Designing a minibinder against MlaD

The site on MlaD, an ABC-type transporter subunit from Actinomadura, posed a problem of mixed chemistry. Its helices placed small and greasy side chains beside charged ones, so a binder had to cover nonpolar surface without leaving charges stranded.

The target sequence: MSQNDDYRINITGNVSGQVGSGRNVHQTQNVGAARADEVTAALDRLEDLLRRHADRLAEADRATRDVEALRRELQEPDPDPEALRDTTGRLARRVAGVTVLVEAVNGLTALLGLGG

The starting binder, a 69-residue helical minibinder: SEEEEEEEIAEFVIDILYAAYKRVPDKNISPEEFFELAKNIPSFRGIFKGVPNLEELREKFIAFVKERQ

Co-folded model of the target and the binder:
């Protein structure tokens, strides 16, 4: 029996939606339902945190490349959710020993709608 | 320092919560109501588990929103 009680809340709402002149305005709006500027700001902040805490990580260079990969994927017209999950998962493992970075990655994951 | 890191965490989490709050379809939802709702969203579960003082985060978030209304 399919349950109709999916209580997931669309946090990003429909205000980002269909107001453009054409149907192609969906390009960035379906990336975890966050706005493109919010995602860019979160990525910039995560990169800054990585830079400031890099000496606490065994794989800091690889963590930086993970963030770059996320940024590239999120700039695509049709970002692949599986690629985003794989990359955020890898990033999370690489920062696991540094609490502020763990929380930043968790926050990015939430913003992108990839948790759960 | 540990105190600075806790502030960095709080600031980042509040930014994420506020971005989500601004996009909720129910434009009459209060920041108090939204905070309780967000704790139960699966994608947000990780950030709430990692916060050192959840009640303090709540008060900071509510104040943050009310300053911008």
């Amino acid at each position: 029996m399919s349950q109709n009680d999916d209580y997931r809340i669309n946090i990003t709402g429909n205000v980002s939606g269909q107001v453009g002149s054409g149907r192609n305005v969906h390009q960035t709006q379906n990336v975890g339902a966050a706005r493109a500027d919010e995602v860019t700001a979160a990525l910039d902040r995560l990169e800054d945190l990585l830079r400031r805490h890099a000496d606490r990580l065994a794989e800091a260079d690889r963590a930086t490349r993970d963030v770059e990969a996320l940024r590239r994927e999120l700039q695509e017209p049709d970002p692949d959710p599986e690629a985003l999950r794989d990359t955020t998962g890898r990033l999370a493992r690489r920062v696991a020993g540094v609490t502020v970075l763990v929380e930043a990655v968790n926050g990015l994951t939430a913003l992108l709608g990839l948790g759960g | 320092s540990e105190e600075e890191e806790e502030e960095e965490i709080a600031e980042f989490v509040i930014d994420i919560l506020y971005a989500a709050y601004k996009r909720v379809p129910d434009k009459n939802i209060s920041p108090e109501e939204f905070f309780e709702l967000a704790k139960n969203i699966p994608s947000f579960r990780g950030i709430f588990k990692g916060v050192p003082n959840l009640e303090e985060l709540r008060e900071k978030f509510i104040a943050f929103v009310k300053e911008r209304q």

All structures and binding changes here were computed by prediction, and none was measured. Each design made two substitutions in the current lead, initially the starting binder.

Design 1. Phenylalanine 12 went to arginine and aspartate 15 to serine. Phe12 had rested against target Ala42, Arg45, Ala104 and Gly107, while Asp15 formed a salt bridge with Arg45. The prediction was that this binder may well bind less avidly. No reliable complex emerged, perhaps because Arg12 put a positive charge on a largely nonpolar patch beside the target's Arg45.

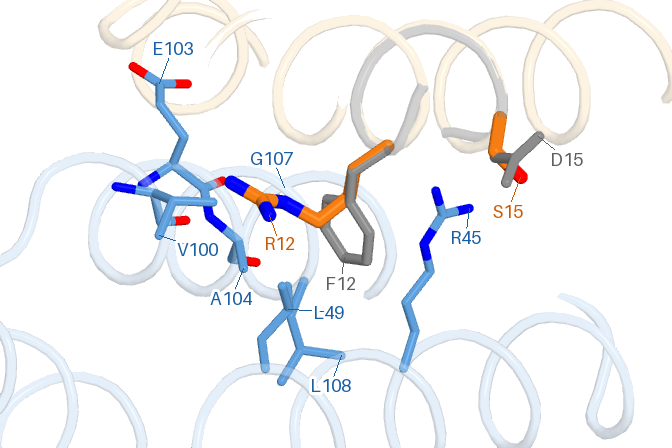
Phenylalanine 12 to arginine and aspartate 15 to serine near target Arg45 and Ala104, with old side chains gray, new ones orange and target residues blue. Dashes in these pictures mark polar contacts in a single prediction; the text counts only contacts that most of the models share.

Design 2. Arginine 23 went to asparagine and phenylalanine 44 to leucine. Arg23 had lain along target Ala33 to Arg35, and Phe44 against Ala110. In silico, it looked like a wash. Asn23 hydrogen-bonded to the target's Gly32 backbone and Glu38, while Leu44 only grazed Ala110, so gains and losses may have cancelled.

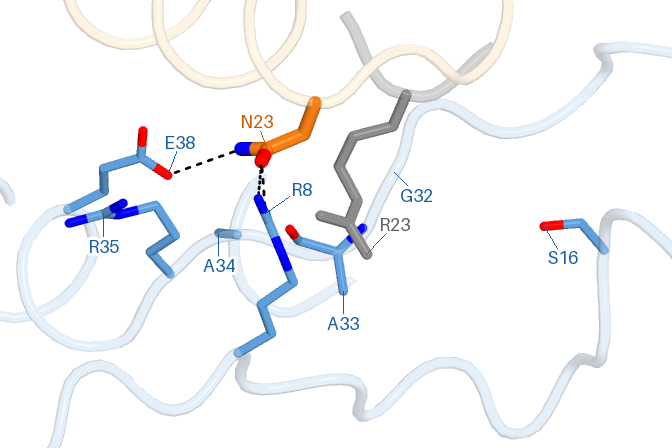
Arginine 23 to asparagine near target Gly32, Ala33, Arg35 and Glu38.

Design 3. Glutamate 11 went to aspartate and isoleucine 16 to valine. Glu11 had paired with target Arg45, and Ile16 had touched Gly107 and Leu111. For predicted binding, the pair was inconsequential. The shorter side chains gave up the salt bridge and the Leu111 contact, suggesting neither was essential.

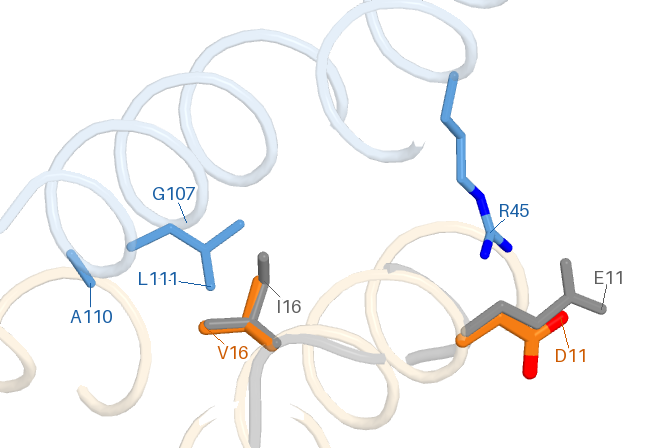
Glutamate 11 to aspartate and isoleucine 16 to valine near target Arg45, Gly107 and Leu111.

Design 4. Glutamate 11 went to aspartate, again altering a partner of target Arg45, and leucine 37, which had no steady contact, went to alanine. Computationally, this binder bound comparably to the current lead. Ala37 met target Gln29, and the lost salt bridge again seemed affordable.

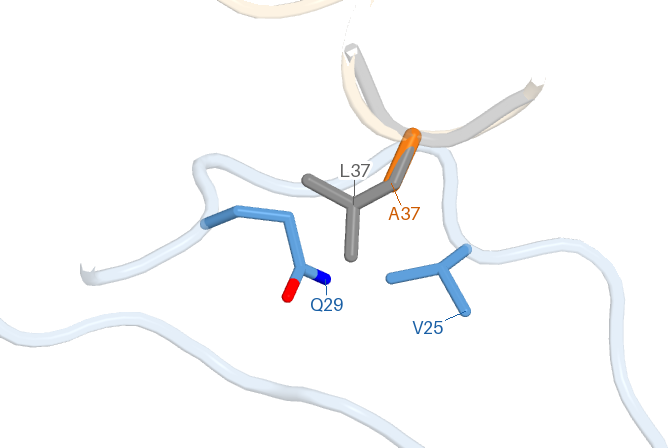
Leucine 37 to alanine near target Val25 and Gln29.

Design 5. Valine 24 went to alanine and leucine 37 to lysine. Neither had consistently touched the target. The modelled result was a probable wash. The replacements also made no lasting contact, which likely explained the indifference.

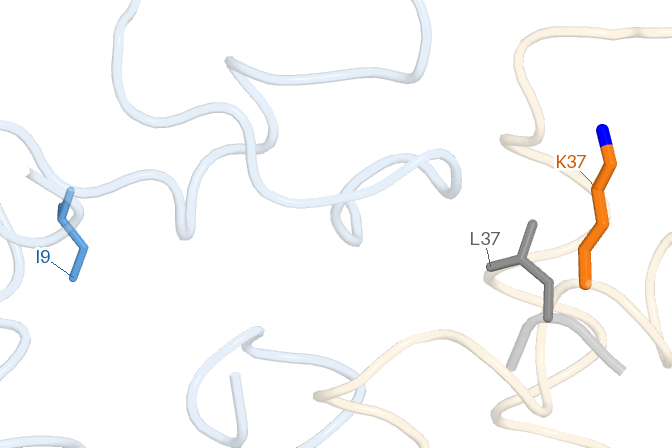
Leucine 37 to lysine near target Ile9.

Design 6. Isoleucine 16, which lay against target Gly107 and Leu111, went to lysine, and leucine 37, off the interface, went to tyrosine. The modelled binder may well bind less avidly, and it found no dependable placement. Since position 37 had tolerated two other residues, a lysine charge on nonpolar surface was the likelier cause.

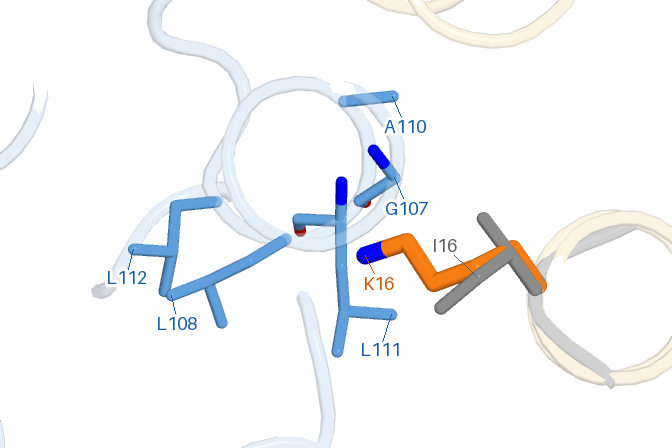
Isoleucine 16 to lysine near target Gly107, Leu108 and Leu111.

Design 7. Glutamate 5 went to isoleucine and isoleucine 16 to leucine. Glu5 had formed a salt bridge with target Arg56, and Ile16 had met Gly107 and Leu111. Checked in silico, this looked like a downgrade, with an uncertain binding arrangement. Either the missing charge or leucine's different branching could have been responsible.

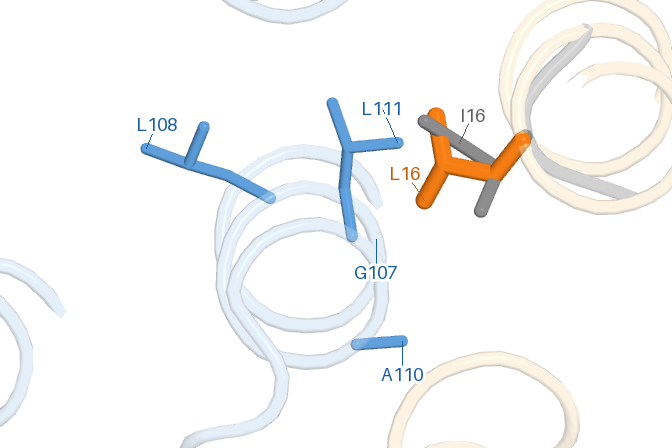
Isoleucine 16 to leucine near target Gly107 and Leu111.

Design 8. Valine 24 went to alanine and proline 42 to glutamate. Val24 had no steady partner, and Pro42 had brushed target Gly115 and Gly116. The substitutions were predicted to be inconsequential. The binder shifted, but Glu42 only skimmed Gly116 and Ala24 stayed clear, so both positions appeared peripheral.

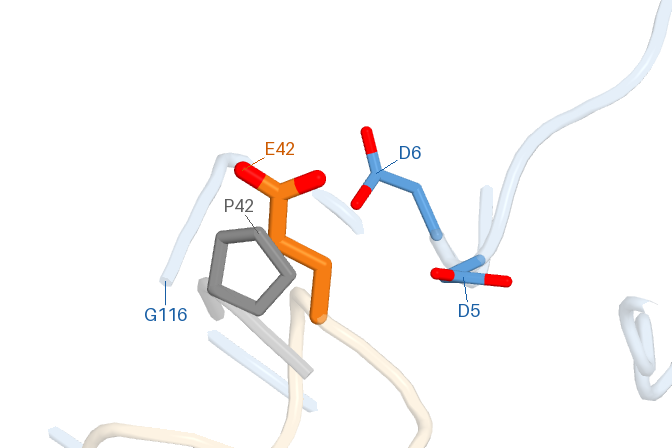
Proline 42 to glutamate near target Asp5, Asp6 and Gly116.

Design 9. Isoleucine 9 went to glutamate and alanine 19 to tyrosine. Ile9 had covered target Val100 and Glu103, and Ala19 had sat against Glu38. Computationally, the binder compared unfavorably with the current lead and lacked a convincing bound structure. Glu9 may have been repelled by the target's Glu103, or Tyr19 may have been too bulky.

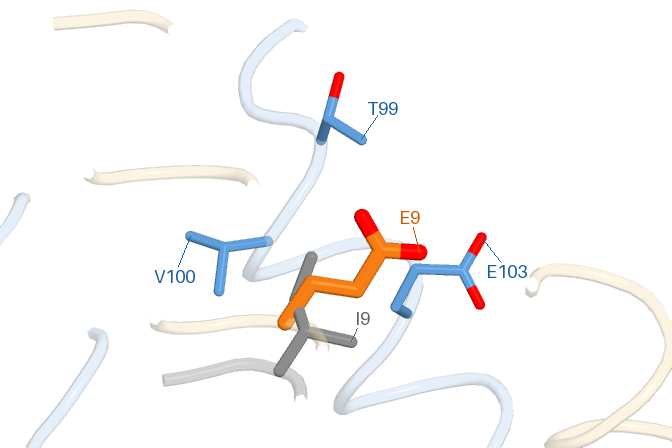
Isoleucine 9 to glutamate near target Thr99, Val100 and Glu103.

Design 10. Aspartate 15 went to serine and isoleucine 16 to valine. Asp15 had paired with target Arg45, and Ile16 had touched Gly107 and Leu111. The prediction was a probable improvement, and this became the current lead. Ser15 hardly reached Arg45, Val16 kept Gly107, and binder Glu8 gained contact with target Leu49. These contacts did not explain the gain, since design 3 showed similar changes without benefit. Ser15's presence here did, however, point toward Arg12 as the trouble in design 1.

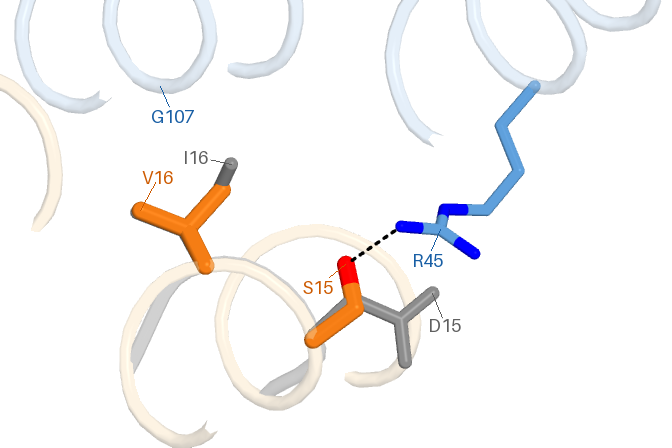
Aspartate 15 to serine and isoleucine 16 to valine near target Arg45 and Gly107.

Design 11. Glutamate 8 went to leucine and valine 24 to threonine. Glu8 had touched target Leu49, formed a salt bridge with Arg52 and hydrogen-bonded to His53, while Val24 grazed Thr28 and Val31. By prediction, this binder may well bind far less avidly. No trustworthy complex appeared, plausibly because leucine could make neither of Glu8's polar interactions.

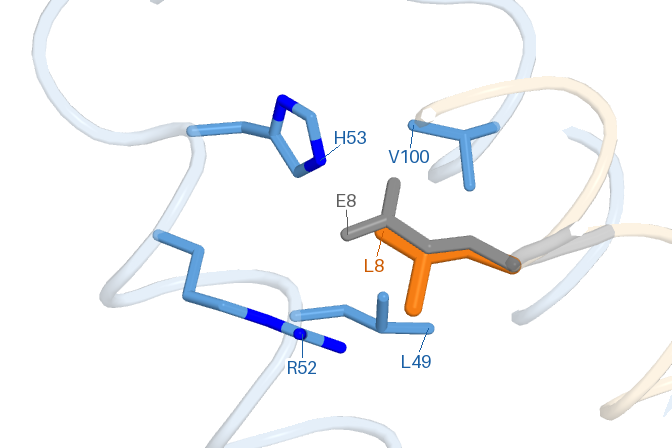
Glutamate 8 to leucine near target Leu49, Arg52 and His53.

Design 12. Glycine 46 went to valine and glycine 50 to alanine, both in the binder's third helix. Gly46 had skimmed target Glu103 and Asn106, and Gly50 had made a backbone hydrogen bond to Glu103. In silico, this looked like a large upgrade, and it became the current lead. Val46 packed against target Asn106, Gly107 and Ala110, and Ala50 against Glu103. The binder shifted, bringing its Ile9 onto target Ala104 and its Val16 onto Ala42, while its Phe12 and Val16 left Gly107. The added side chains probably filled empty space, and replacing flexible glycines may have steadied the helix.

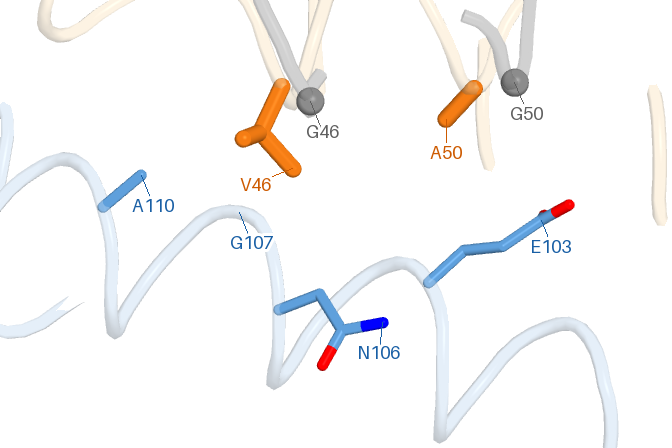
Glycine 46 to valine and glycine 50 to alanine near target Glu103, Asn106, Gly107 and Ala110.

Design 13. Phenylalanine 12 went to leucine and glutamate 33 to valine. Phe12 had covered target Ala42, Arg45 and Ala104, while Glu33 had no steady contact. For predicted binding, the pair was very harmful, leaving no credible placement. Leucine may have fitted the patch poorly, though valine could also have unsettled the binder's second helix.

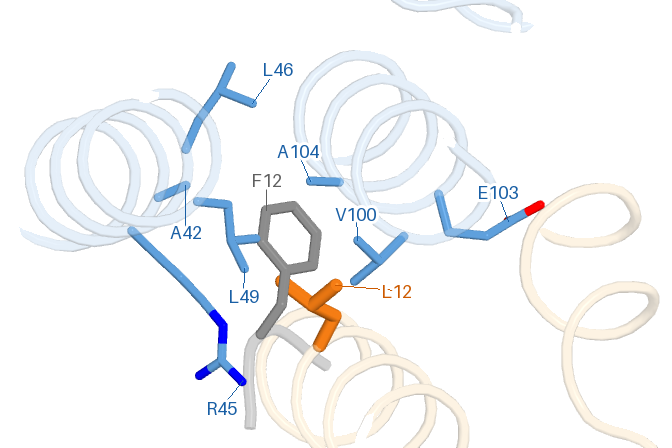
Phenylalanine 12 to leucine near target Ala42, Arg45 and Ala104.

Design 14. Glutamate 8 went to asparagine and arginine 23 to glutamate. Glu8 had engaged target Leu49, Arg52 and His53, and Arg23 now paired with target Asp37, close to Arg8. Computationally, the binder compared very unfavorably with the current lead, and its position was unresolved. Both salt bridges were forfeited, and Glu23 would have faced a like charge in Asp37, so either substitution could have hurt.

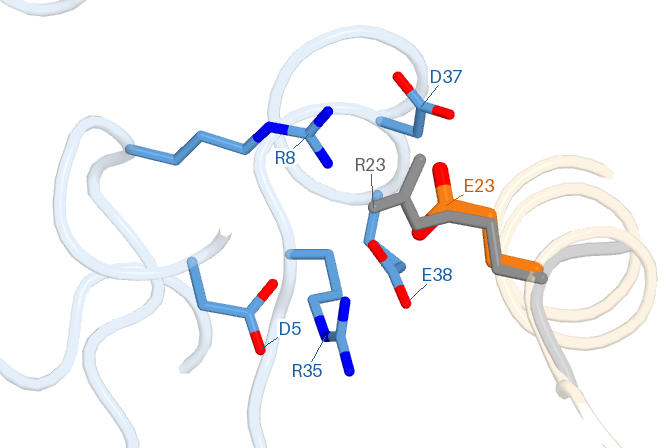
Arginine 23 to glutamate near target Arg8, Asp37 and Glu38.

Design 15. Phenylalanine 12, lying on target Ala42, Arg45 and Ala104, went to methionine, and glutamate 33, without a steady partner, went to arginine. The modelled outcome was a probable wash. In a shifted complex, Met12 retained Arg45 and Ala104, and Arg33 brushed target Gln18. Long, flexible and uncharged, methionine may have followed this surface better than leucine or arginine could.

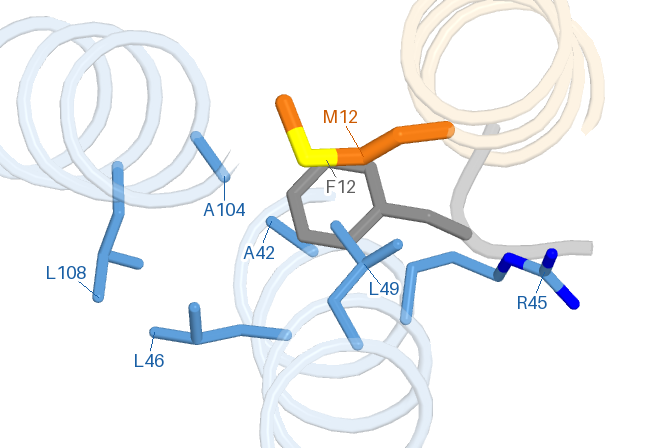
Phenylalanine 12 to methionine near target Ala42, Arg45 and Ala104.

Design 16. Valine 16 went to isoleucine and valine 46 to glycine, both reversions. Val16 had touched target Glu38, Ala42 and Leu111, and Val46 had covered Asn106, Gly107 and Ala110. The modelled binder may well bind less avidly. It shifted, and Ile16 kept the same partners while Gly46 made only glancing contact, suggesting that Val46's packing mattered.

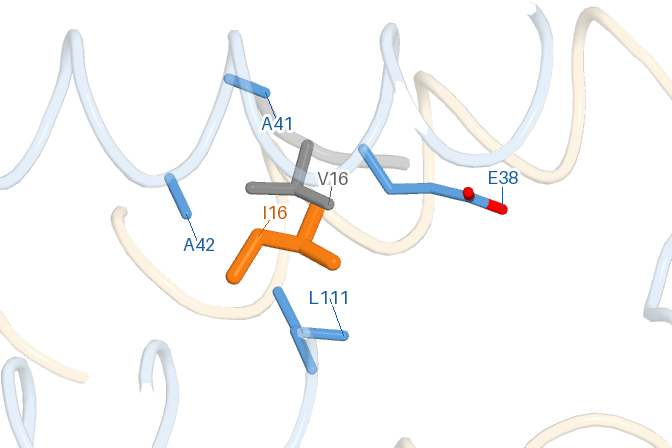
Valine 16 to isoleucine near target Glu38, Ala42 and Leu111.

Design 17. Valine 16 went to tryptophan and proline 25 to asparagine. Val16 had sat against target Glu38, Ala42 and Leu111, and Pro25 against Asn30. Checked in silico, this looked like a severe downgrade, without a reliable complex. Tryptophan was probably too large, although losing proline may also have loosened the binder's loop.

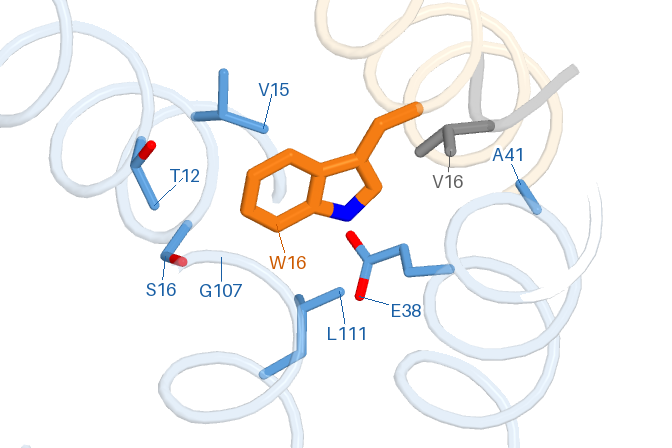
Valine 16 to tryptophan near target Glu38, Ala41 and Leu111.

The best overall was design 12, carrying Ser15, Val16, Val46 and Ala50. It was predicted to bind far better than the starting binder, with a confidently modelled interface.

Its sequence: SEEEEEEEIAEFVISVLYAAYKRVPDKNISPEEFFELAKNIPSFRVIFKAVPNLEELREKFIAFVKERQ

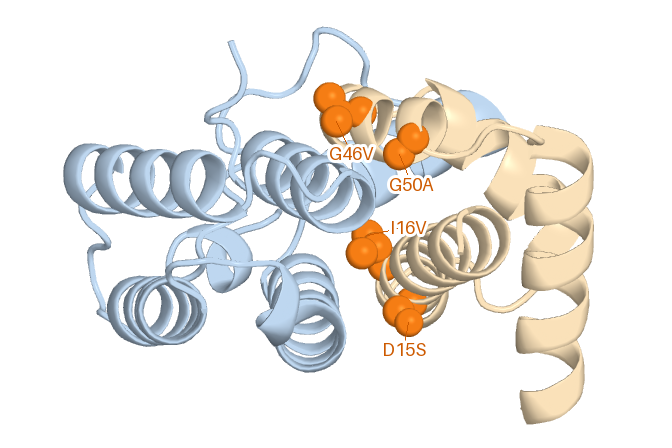
The final complex, with the target pale blue, the binder pale orange and the substituted side chains as orange spheres.

For this target, the predictions favored a snug nonpolar center bordered by complementary charges. On the binder's first helix, that meant Ile9 against target Glu103 and Ala104, phenylalanine or methionine at 12 against Arg45 and Ala104, and a compact valine at 16 against Ala42 and Leu111. On the third helix, they favored Val46 and Ala50 over glycines, covering the target's surface from Glu103 to Ala110.

At the edge, they favored keeping binder Glu8 for target Arg52 and His53 and, less certainly, Glu5 for Arg56 and Arg23 for Asp37. Either salt bridge to target Arg45 seemed individually dispensable. The things to avoid were charges at binder positions 9, 12 and 16, leucine at 12 or 16, great bulk at 16 or 19, and loss of the acid at 8. Because substitutions always came in pairs, each of these preferences remained an inference.